The starting design is an 81-residue minibinder that lays two helices and the long loop between them against a META domain-containing protein from an unclassified Sulfurovum. All structures and outcomes here are computed, so read every effect on binding as a prediction.

Target sequence: MLNKKSLIATLLVSLCTSSLSAQTKSVDLDDLHGNWHLRTMDGKDVRKARAILDFDAKNMKLNGFDGCNRMSSELKTNNETLKSTKLAATRMGCRQSIHSYVRKRLHRTVKEGFTVTEATQNGIEGILVKSSKHELFFKWMSS

Starting design: QDLEEEYLELLLRFRRELFEFLAQNGISLEDEDYEGEGEEDEEARYSRAERRYRRIYRQYERMLRRMEKEIFGDDDQFEDQ

Folding the sequences together gives this model.
């Protein structure tokens, strides 16, 4: 005879399973979909660098603006790591050092591979994009 | 901030207009591995479409720079160009 405690245990197992799923969360690609403005890079305020990442989760593309040029790439995943492949960009010159500084490091970050977590900086909700060399904080712009 | 939201809207419009212009005019993206500027002796290789692209780019860049000074200040030590 299964007792009434078996029904309670079943519900508890379901709750634990739900908790385990929440613990293994990476940022869902659907939650990344859209345009994100780069606010800080390695602790520096770079909002005026004009950099944008544009995640297209349906087509597995990572596009954007690197401060000087439109860029596009294919987005790949490996476990919780994301990366750009086949990165291409237009070739307008950067005239200010902040744009060249950000472009170089943004390209490096997306090519080498990065993780994404939700974060809040100075009361602003956004995403933290981390690679082995760089830490970038983005704020949501639009879809 | 209302001004920062206006800045982001302008920035998005800038990016979308450039993207649409590139697509409509067949201006290619270069592979990131390519480090050259392309052929250097050919300013005339800038097609009419590429010249219009640069004009649109500069127009938006001026508007963006004005807002950036108002929002982020003029005192940072990044280049004034």

On the binder's first helix, Leu8, Leu11 and Leu12 cover the target's His37, Ile52, Met141 and their neighbors, while Glu4 and Arg15 form salt bridges. The connecting loop makes backbone hydrogen bonds with target Leu87 and Ala89. The second helix sets Tyr53 and Tyr57 against target Met92, and Glu61, Leu64 and Glu68 around target Arg50. In the binder's tail, Phe78 rests on target Ile98. This design is the first incumbent, the best so far, against which a new design is compared.

## Design 1: Tyr34→Gln

The Tyr34→Gln variant is compared with the incumbent, and its predicted binding is equivalent. The binder's loop tyrosine lies against target Arg91, whereas glutamine finds no lasting partner. Binder Tyr46 picks up a hydrogen bond to the Arg91 backbone, which may compensate. The substitution is not kept.

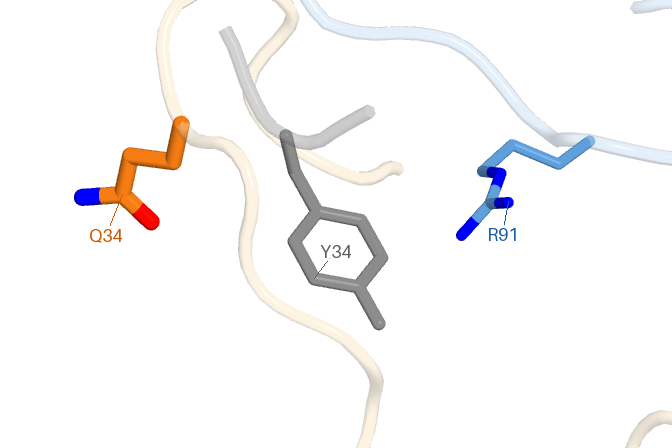
Tyr34→Gln beside target Arg91, with the old side chain in gray, the new one in orange and the target's residues in blue. Dashes in these pictures mark polar contacts in a single prediction; a bond that most other predictions lack is treated as absent in the text.

## Design 2: Leu22→Ile and Glu32→Phe

As a result of Leu22→Ile and Glu32→Phe, predicted affinity is neither gained nor lost. On the first helix, isoleucine only grazes target Arg70 and Thr90, which leucine packs against. In the loop, Glu32's salt bridge to target Lys111 and backbone bond to target Leu87 disappear, and phenylalanine just brushes target Arg91 and Met92. These contacts appear dispensable, but the incumbent stays.

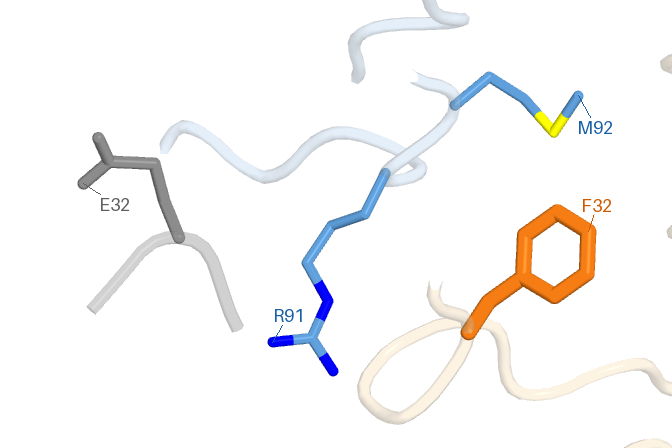
Glu32→Phe with target Arg91 and Met92, the old binder laid onto the new pose.

## Design 3: Leu8→Asp and Glu37→Ser

With Leu8→Asp and Glu37→Ser, modeled binding holds steady. Aspartate on the first helix still meets target Met141 and replaces leucine's packing on target His37 with a hydrogen bond, plausibly an even trade. The binder's loop position 37 gives up only a faint touch on target Arg91. Neither substitution is retained.

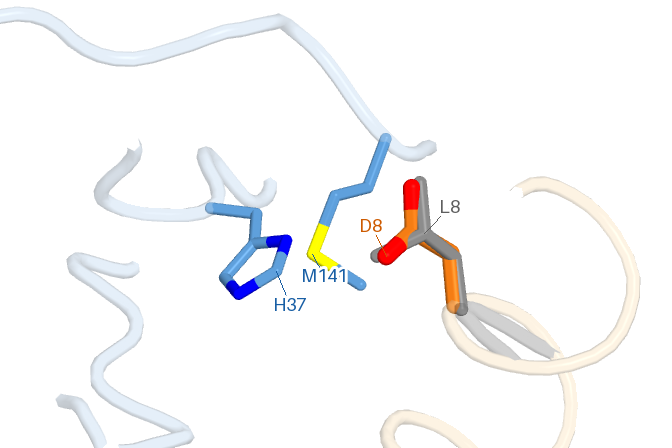
Leu8→Asp with target His37 and Met141.

## Design 4: Glu35→Asp and Glu79→Leu

Our model suggests that Glu35→Asp with Glu79→Leu does not affect recognition of the target. Binder position 35, in the loop, has no steady contact with either acid. In the tail, leucine skims target Ser97 where glutamate has no partner, probably burying too little surface to matter. The incumbent stands.

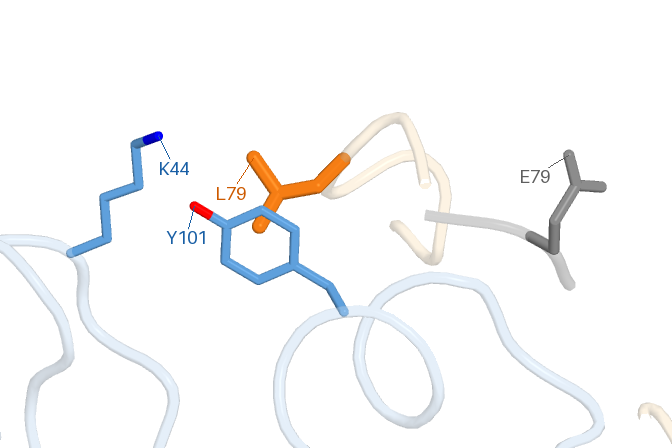
Glu79→Leu with target Lys44 and Tyr101, the old binder laid onto the new pose.

## Design 5: Glu79→Asp

The Glu79→Asp variant is weighed against the incumbent, and its computed binding is about the same. The shorter acid makes only glancing contact with target Ser97 and Tyr101. Since glutamate, leucine and aspartate fare alike, this tail position seems to contribute little. The substitution is dropped.

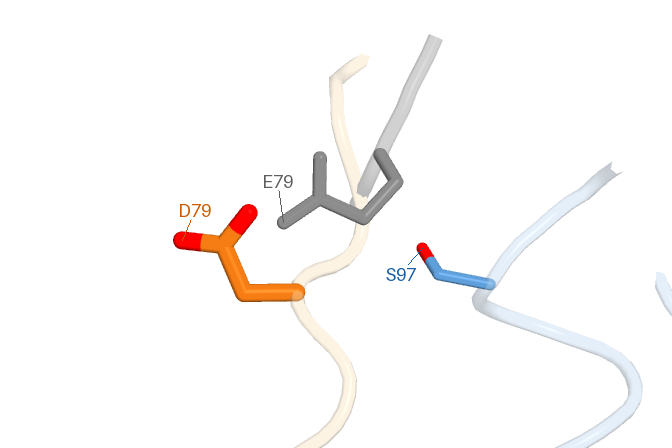
Glu79→Asp with target Ser97, the old binder laid onto the new pose.

## Design 6: Leu64→Asp and Gln81→Ala

As a result of Leu64→Asp and Gln81→Ala, much of the predicted affinity is lost. Leucine on the second helix packs against target Arg50, while aspartate forms salt bridges with target Arg50 and Arg95. Meanwhile the first helix loosens, as binder Leu11, Phe14 and Arg15 lose contacts with target Ile52, Phe65 and Asn35, respectively.

The binder's last residue goes from no contact to a faint one with target Arg105, so position 64 is the likelier cause, though it is not tested alone. New salt bridges may not repay the lost nonpolar packing and the cost of stripping water from a carboxylate. Both substitutions are discarded.

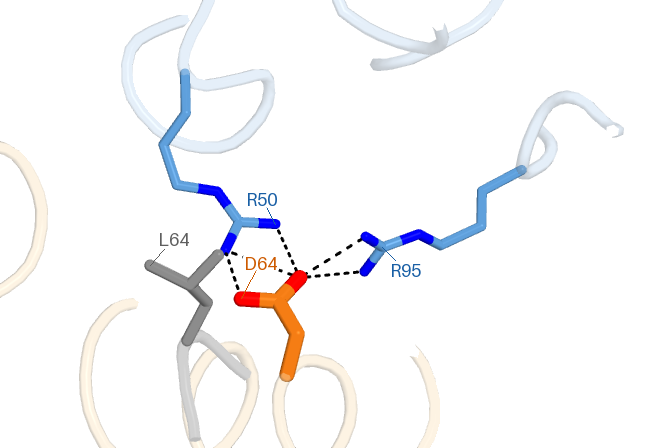
Leu64→Asp with target Arg50 and Arg95.

## Design 7: Glu68→Gln

With Glu68→Gln, predicted binding weakens sharply. The glutamate, on the binder's second helix, lies along target Lys48 and forms a salt bridge with target Arg50. Glutamine has nearly the same shape without the charge, which suggests that the charge matters. The variant cannot be placed reliably on the target, so its contacts are unknown. Glu68 stays.

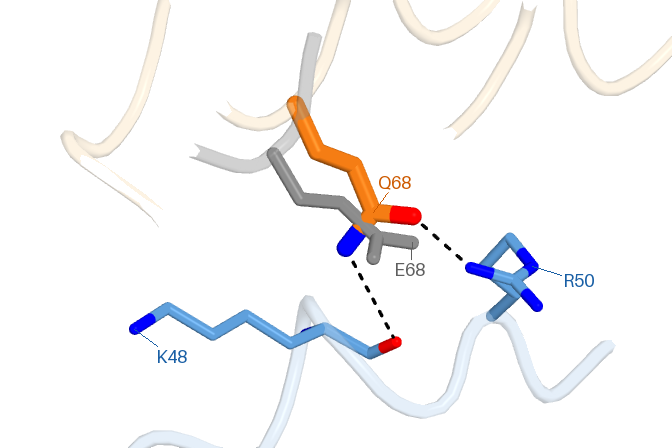
Glu68→Gln with target Lys48 and Arg50.

## Design 8: Glu30→Asp and Phe78→Val

Our model suggests that Glu30→Asp with Phe78→Val leaves recognition of the target unchanged. The loop aspartate keeps the backbone bond to target Ala89, which does not require a particular side chain, and adds a salt bridge to target Arg91. In the tail, valine still reaches target Ile98 as phenylalanine does. The main contacts survive, and the incumbent remains.

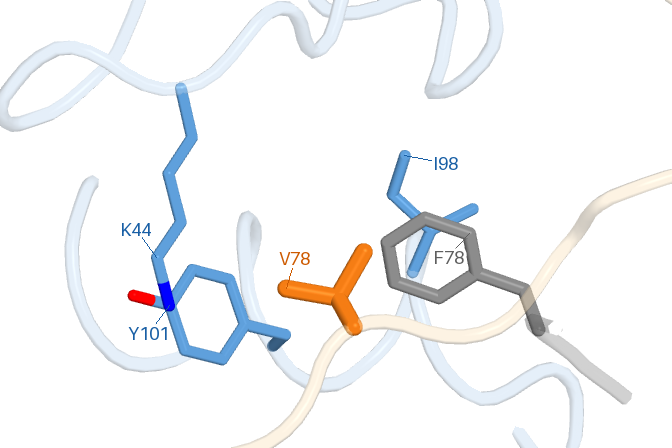
Phe78→Val with target Lys44, Ile98 and Tyr101, the old binder laid onto the new pose.

## Design 9: Glu68→Met

The Glu68→Met variant is set against the incumbent, and its predicted binding is far worse. Methionine could in principle lie along target Lys48, but it cannot replace the salt bridge to target Arg50, and again no dependable pose emerges. With polar and nonpolar neutral replacements both faring badly, the missing negative charge is the simplest explanation. The substitution is rejected.

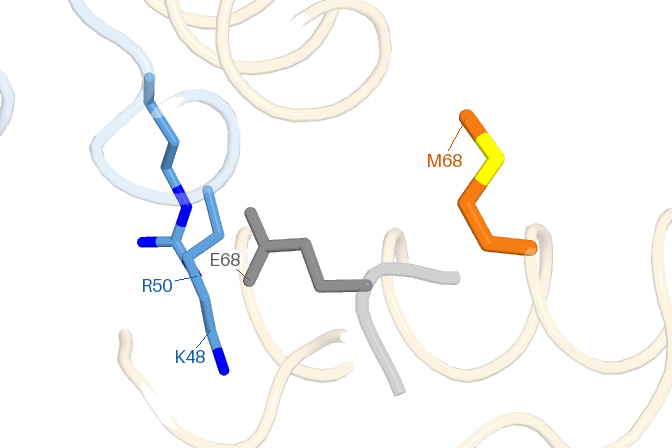
Glu68→Met with target Lys48 and Arg50, the variant laid onto the earlier design's pose.

## Design 10: Asp76→Lys and Gln81→Tyr

As a result of Asp76→Lys and Gln81→Tyr, expected affinity neither rises nor falls. Reversing the charge at binder position 76 removes a marginal contact with target Lys48, and the terminal tyrosine settles against target Ser97. Neither is kept, though tolerance of another residue at position 81 fits the suspicion that Leu64→Asp does the damage in design 6.

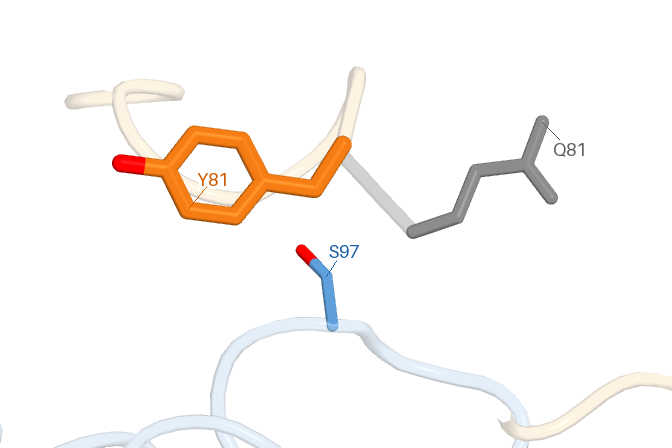
Gln81→Tyr with target Ser97, the old binder laid onto the new pose.

## Design 11: Phe19→Arg

With Phe19→Arg, predicted binding improves. The phenylalanine on the first helix packs against target Arg70, whereas arginine hardly reaches it and brings a like charge. Binder Phe78 gains contact with target Lys44, but that also happens in designs that show no improvement. The contacts therefore do not explain the gain. This design becomes the incumbent, and Arg19 is carried forward.

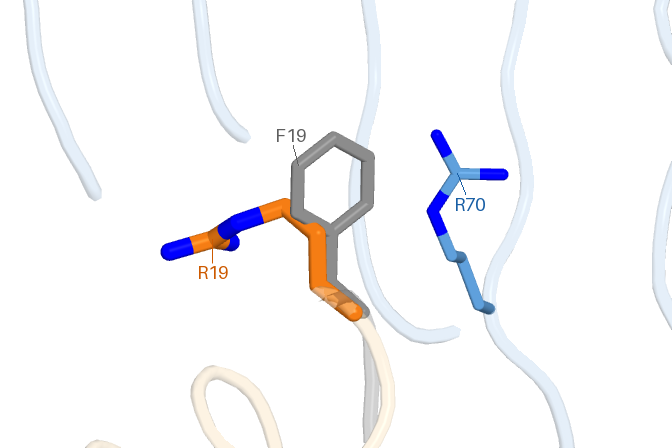
Phe19→Arg with target Arg70.

## Design 12: Tyr57→Trp

Our model suggests that Tyr57→Trp hinders recognition of the target. In the incumbent, this second-helix tyrosine packs against target Phe65, Cys68 and Met92 and hydrogen-bonds to the Cys68 backbone. Tryptophan still touches Phe65 and Cys68 but loses Met92 and the hydrogen bond. Binder Glu68 also loses its packing on target Arg50, and binder Phe78 loses part of its hold. The site seems to suit tyrosine's smaller ring and hydroxyl, so Tyr57 stays.

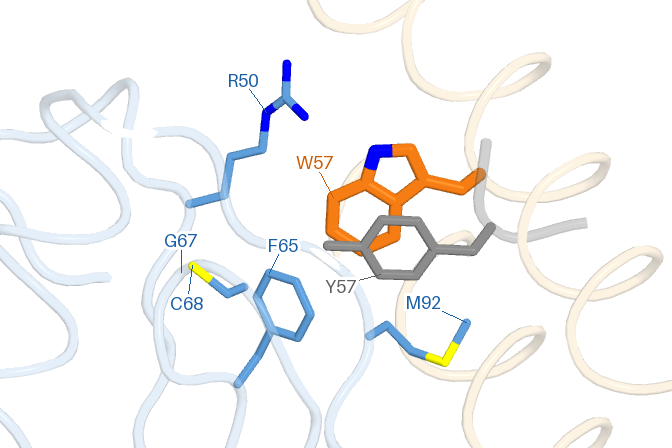
Tyr57→Trp with target Arg50, Phe65, Gly67, Cys68 and Met92.

## Design 13: Gln77→Glu

The Gln77→Glu variant is compared with the incumbent, and its modeled binding is on a par. The tail glutamine has no steady partner, and glutamate merely brushes target Ser97. The added charge forms no salt bridge, which may be why it brings no benefit. It is not adopted.

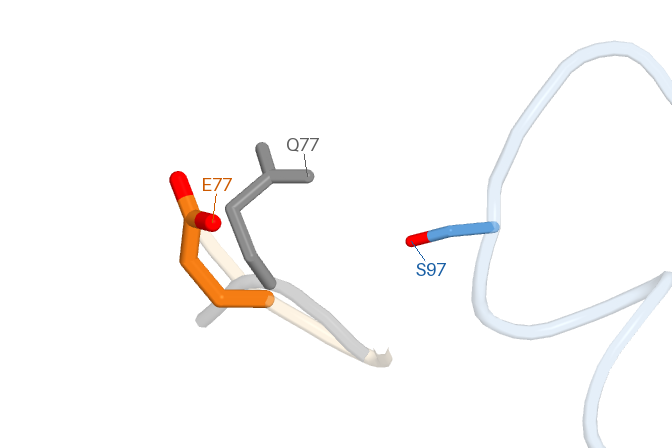
Gln77→Glu with target Ser97.

## Design 14: Glu50→Arg and Phe72→Trp

As a result of Glu50→Arg and Phe72→Trp, predicted affinity is essentially unchanged. Both are on the second helix, where binder position 50 has no steady target contact with either charge. Tryptophan lies against target Arg47 and Lys48 just as phenylalanine does, suggesting that these long side chains accommodate either ring. The incumbent is retained.

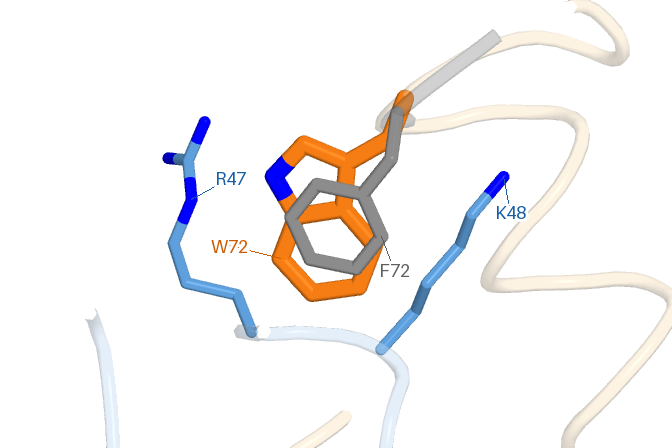
Phe72→Trp with target Arg47 and Lys48.

## Design 15: Phe78→Thr and Asp80→Tyr

With Phe78→Thr and Asp80→Tyr, computed binding holds steady. In the incumbent's tail, Phe78 packs against target Lys44, Val46, Ser97, Ile98 and Tyr101, and Asp80 forms salt bridges with target Lys104 and Arg105. Threonine lets go and the salt bridges vanish, but the new tyrosine takes over Ser97, Ile98 and Tyr101. One aromatic ring appears to stand in for the other. Neither substitution is carried forward.

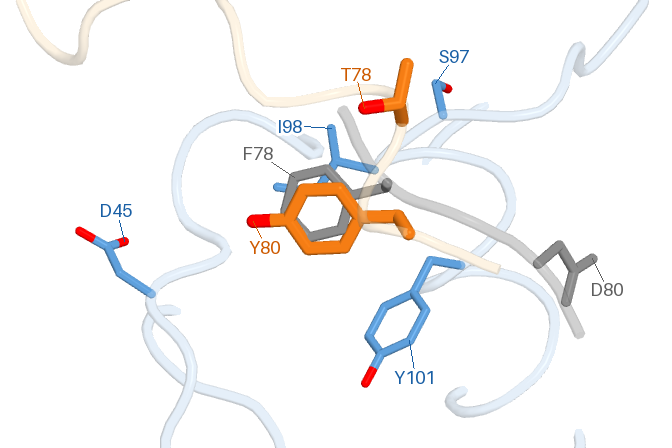
Asp80→Tyr and Phe78→Thr with target Asp45, Ser97, Ile98 and Tyr101, the old binder laid onto the new pose.

## Design 16: Phe14→Ile and Tyr34→His

Our model suggests that Phe14→Ile with Tyr34→His enhances recognition of the target. Phe14 on the first helix packs on target Phe65, and Tyr34 in the loop on target Arg91, yet neither replacement makes a steady contact. Hydrogen bonds instead appear from binder Arg15 to the target's Gly64 backbone, binder Glu32 to target His107, and binder Arg54 to the target's Arg91 backbone. Binder Arg15 loses its bond to target Asn35, and binder Tyr57 its packing on target Cys68.

Smaller side chains may let the binder settle differently, but neither substitution can be credited alone. Both are kept in the new incumbent.

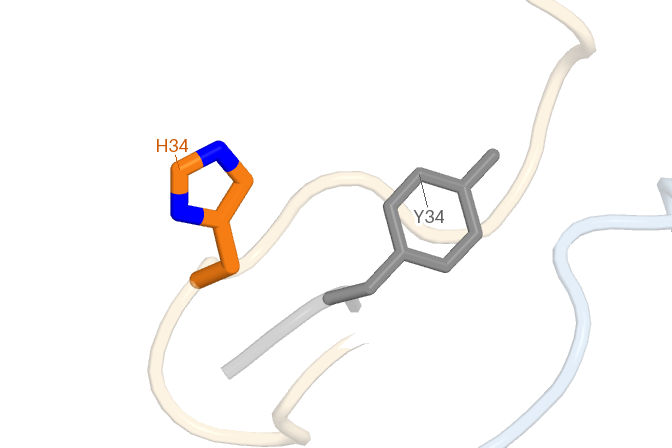
Tyr34→His, the old binder laid onto the new pose, with no target residue close enough to be drawn.

## What the predictions favor

The best design is design 16, carrying Phe14→Ile, Phe19→Arg and Tyr34→His. It is predicted to bind better than the starting design, and its interface is modeled with confidence.

Final design: QDLEEEYLELLLRIRRELREFLAQNGISLEDEDHEGEGEEDEEARYSRAERRYRRIYRQYERMLRRMEKEIFGDDDQFEDQ

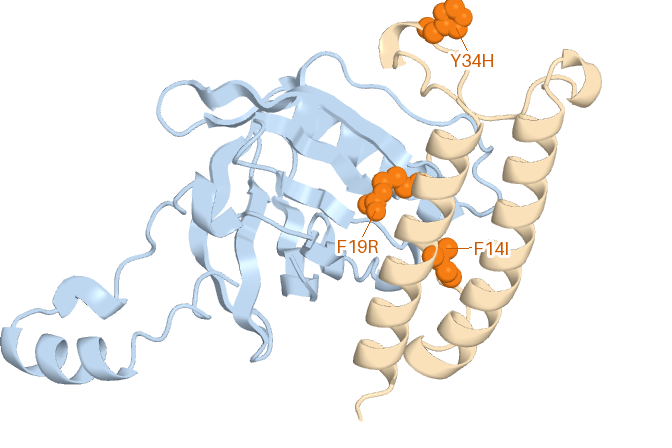
The whole final complex, with the target in pale blue, the binder in pale orange and the side chains that differ from the start as orange spheres.

The clearest preferences lie on the binder's second helix. The predictions favor glutamate at 68 beside target Lys48 and Arg50, tyrosine at 57 to reach the target's Met92 and Cys68 backbone, and, less certainly, leucine at 64 against target Arg50. They disfavor neutralizing Glu68, enlarging Tyr57 to tryptophan and, probably, putting an acid at 64, even though basic residues lie close by.

Other parts of the interface allow more choice. Binder position 72 accepts either aromatic tried against target Arg47 and Lys48, and the patch around target Ile98 accepts a nonpolar group from binder position 78 or 80. The binder's Glu4, Leu11, Leu12, Arg15, Leu29 and Tyr53 hold contacts in both the first and final structures, but their preferences are untested. Elsewhere the predictions favor arginine at binder position 19 and isoleucine at 14 together with histidine at 34, for reasons the direct contacts leave open, and give little reason to add charge or bulk to the tail.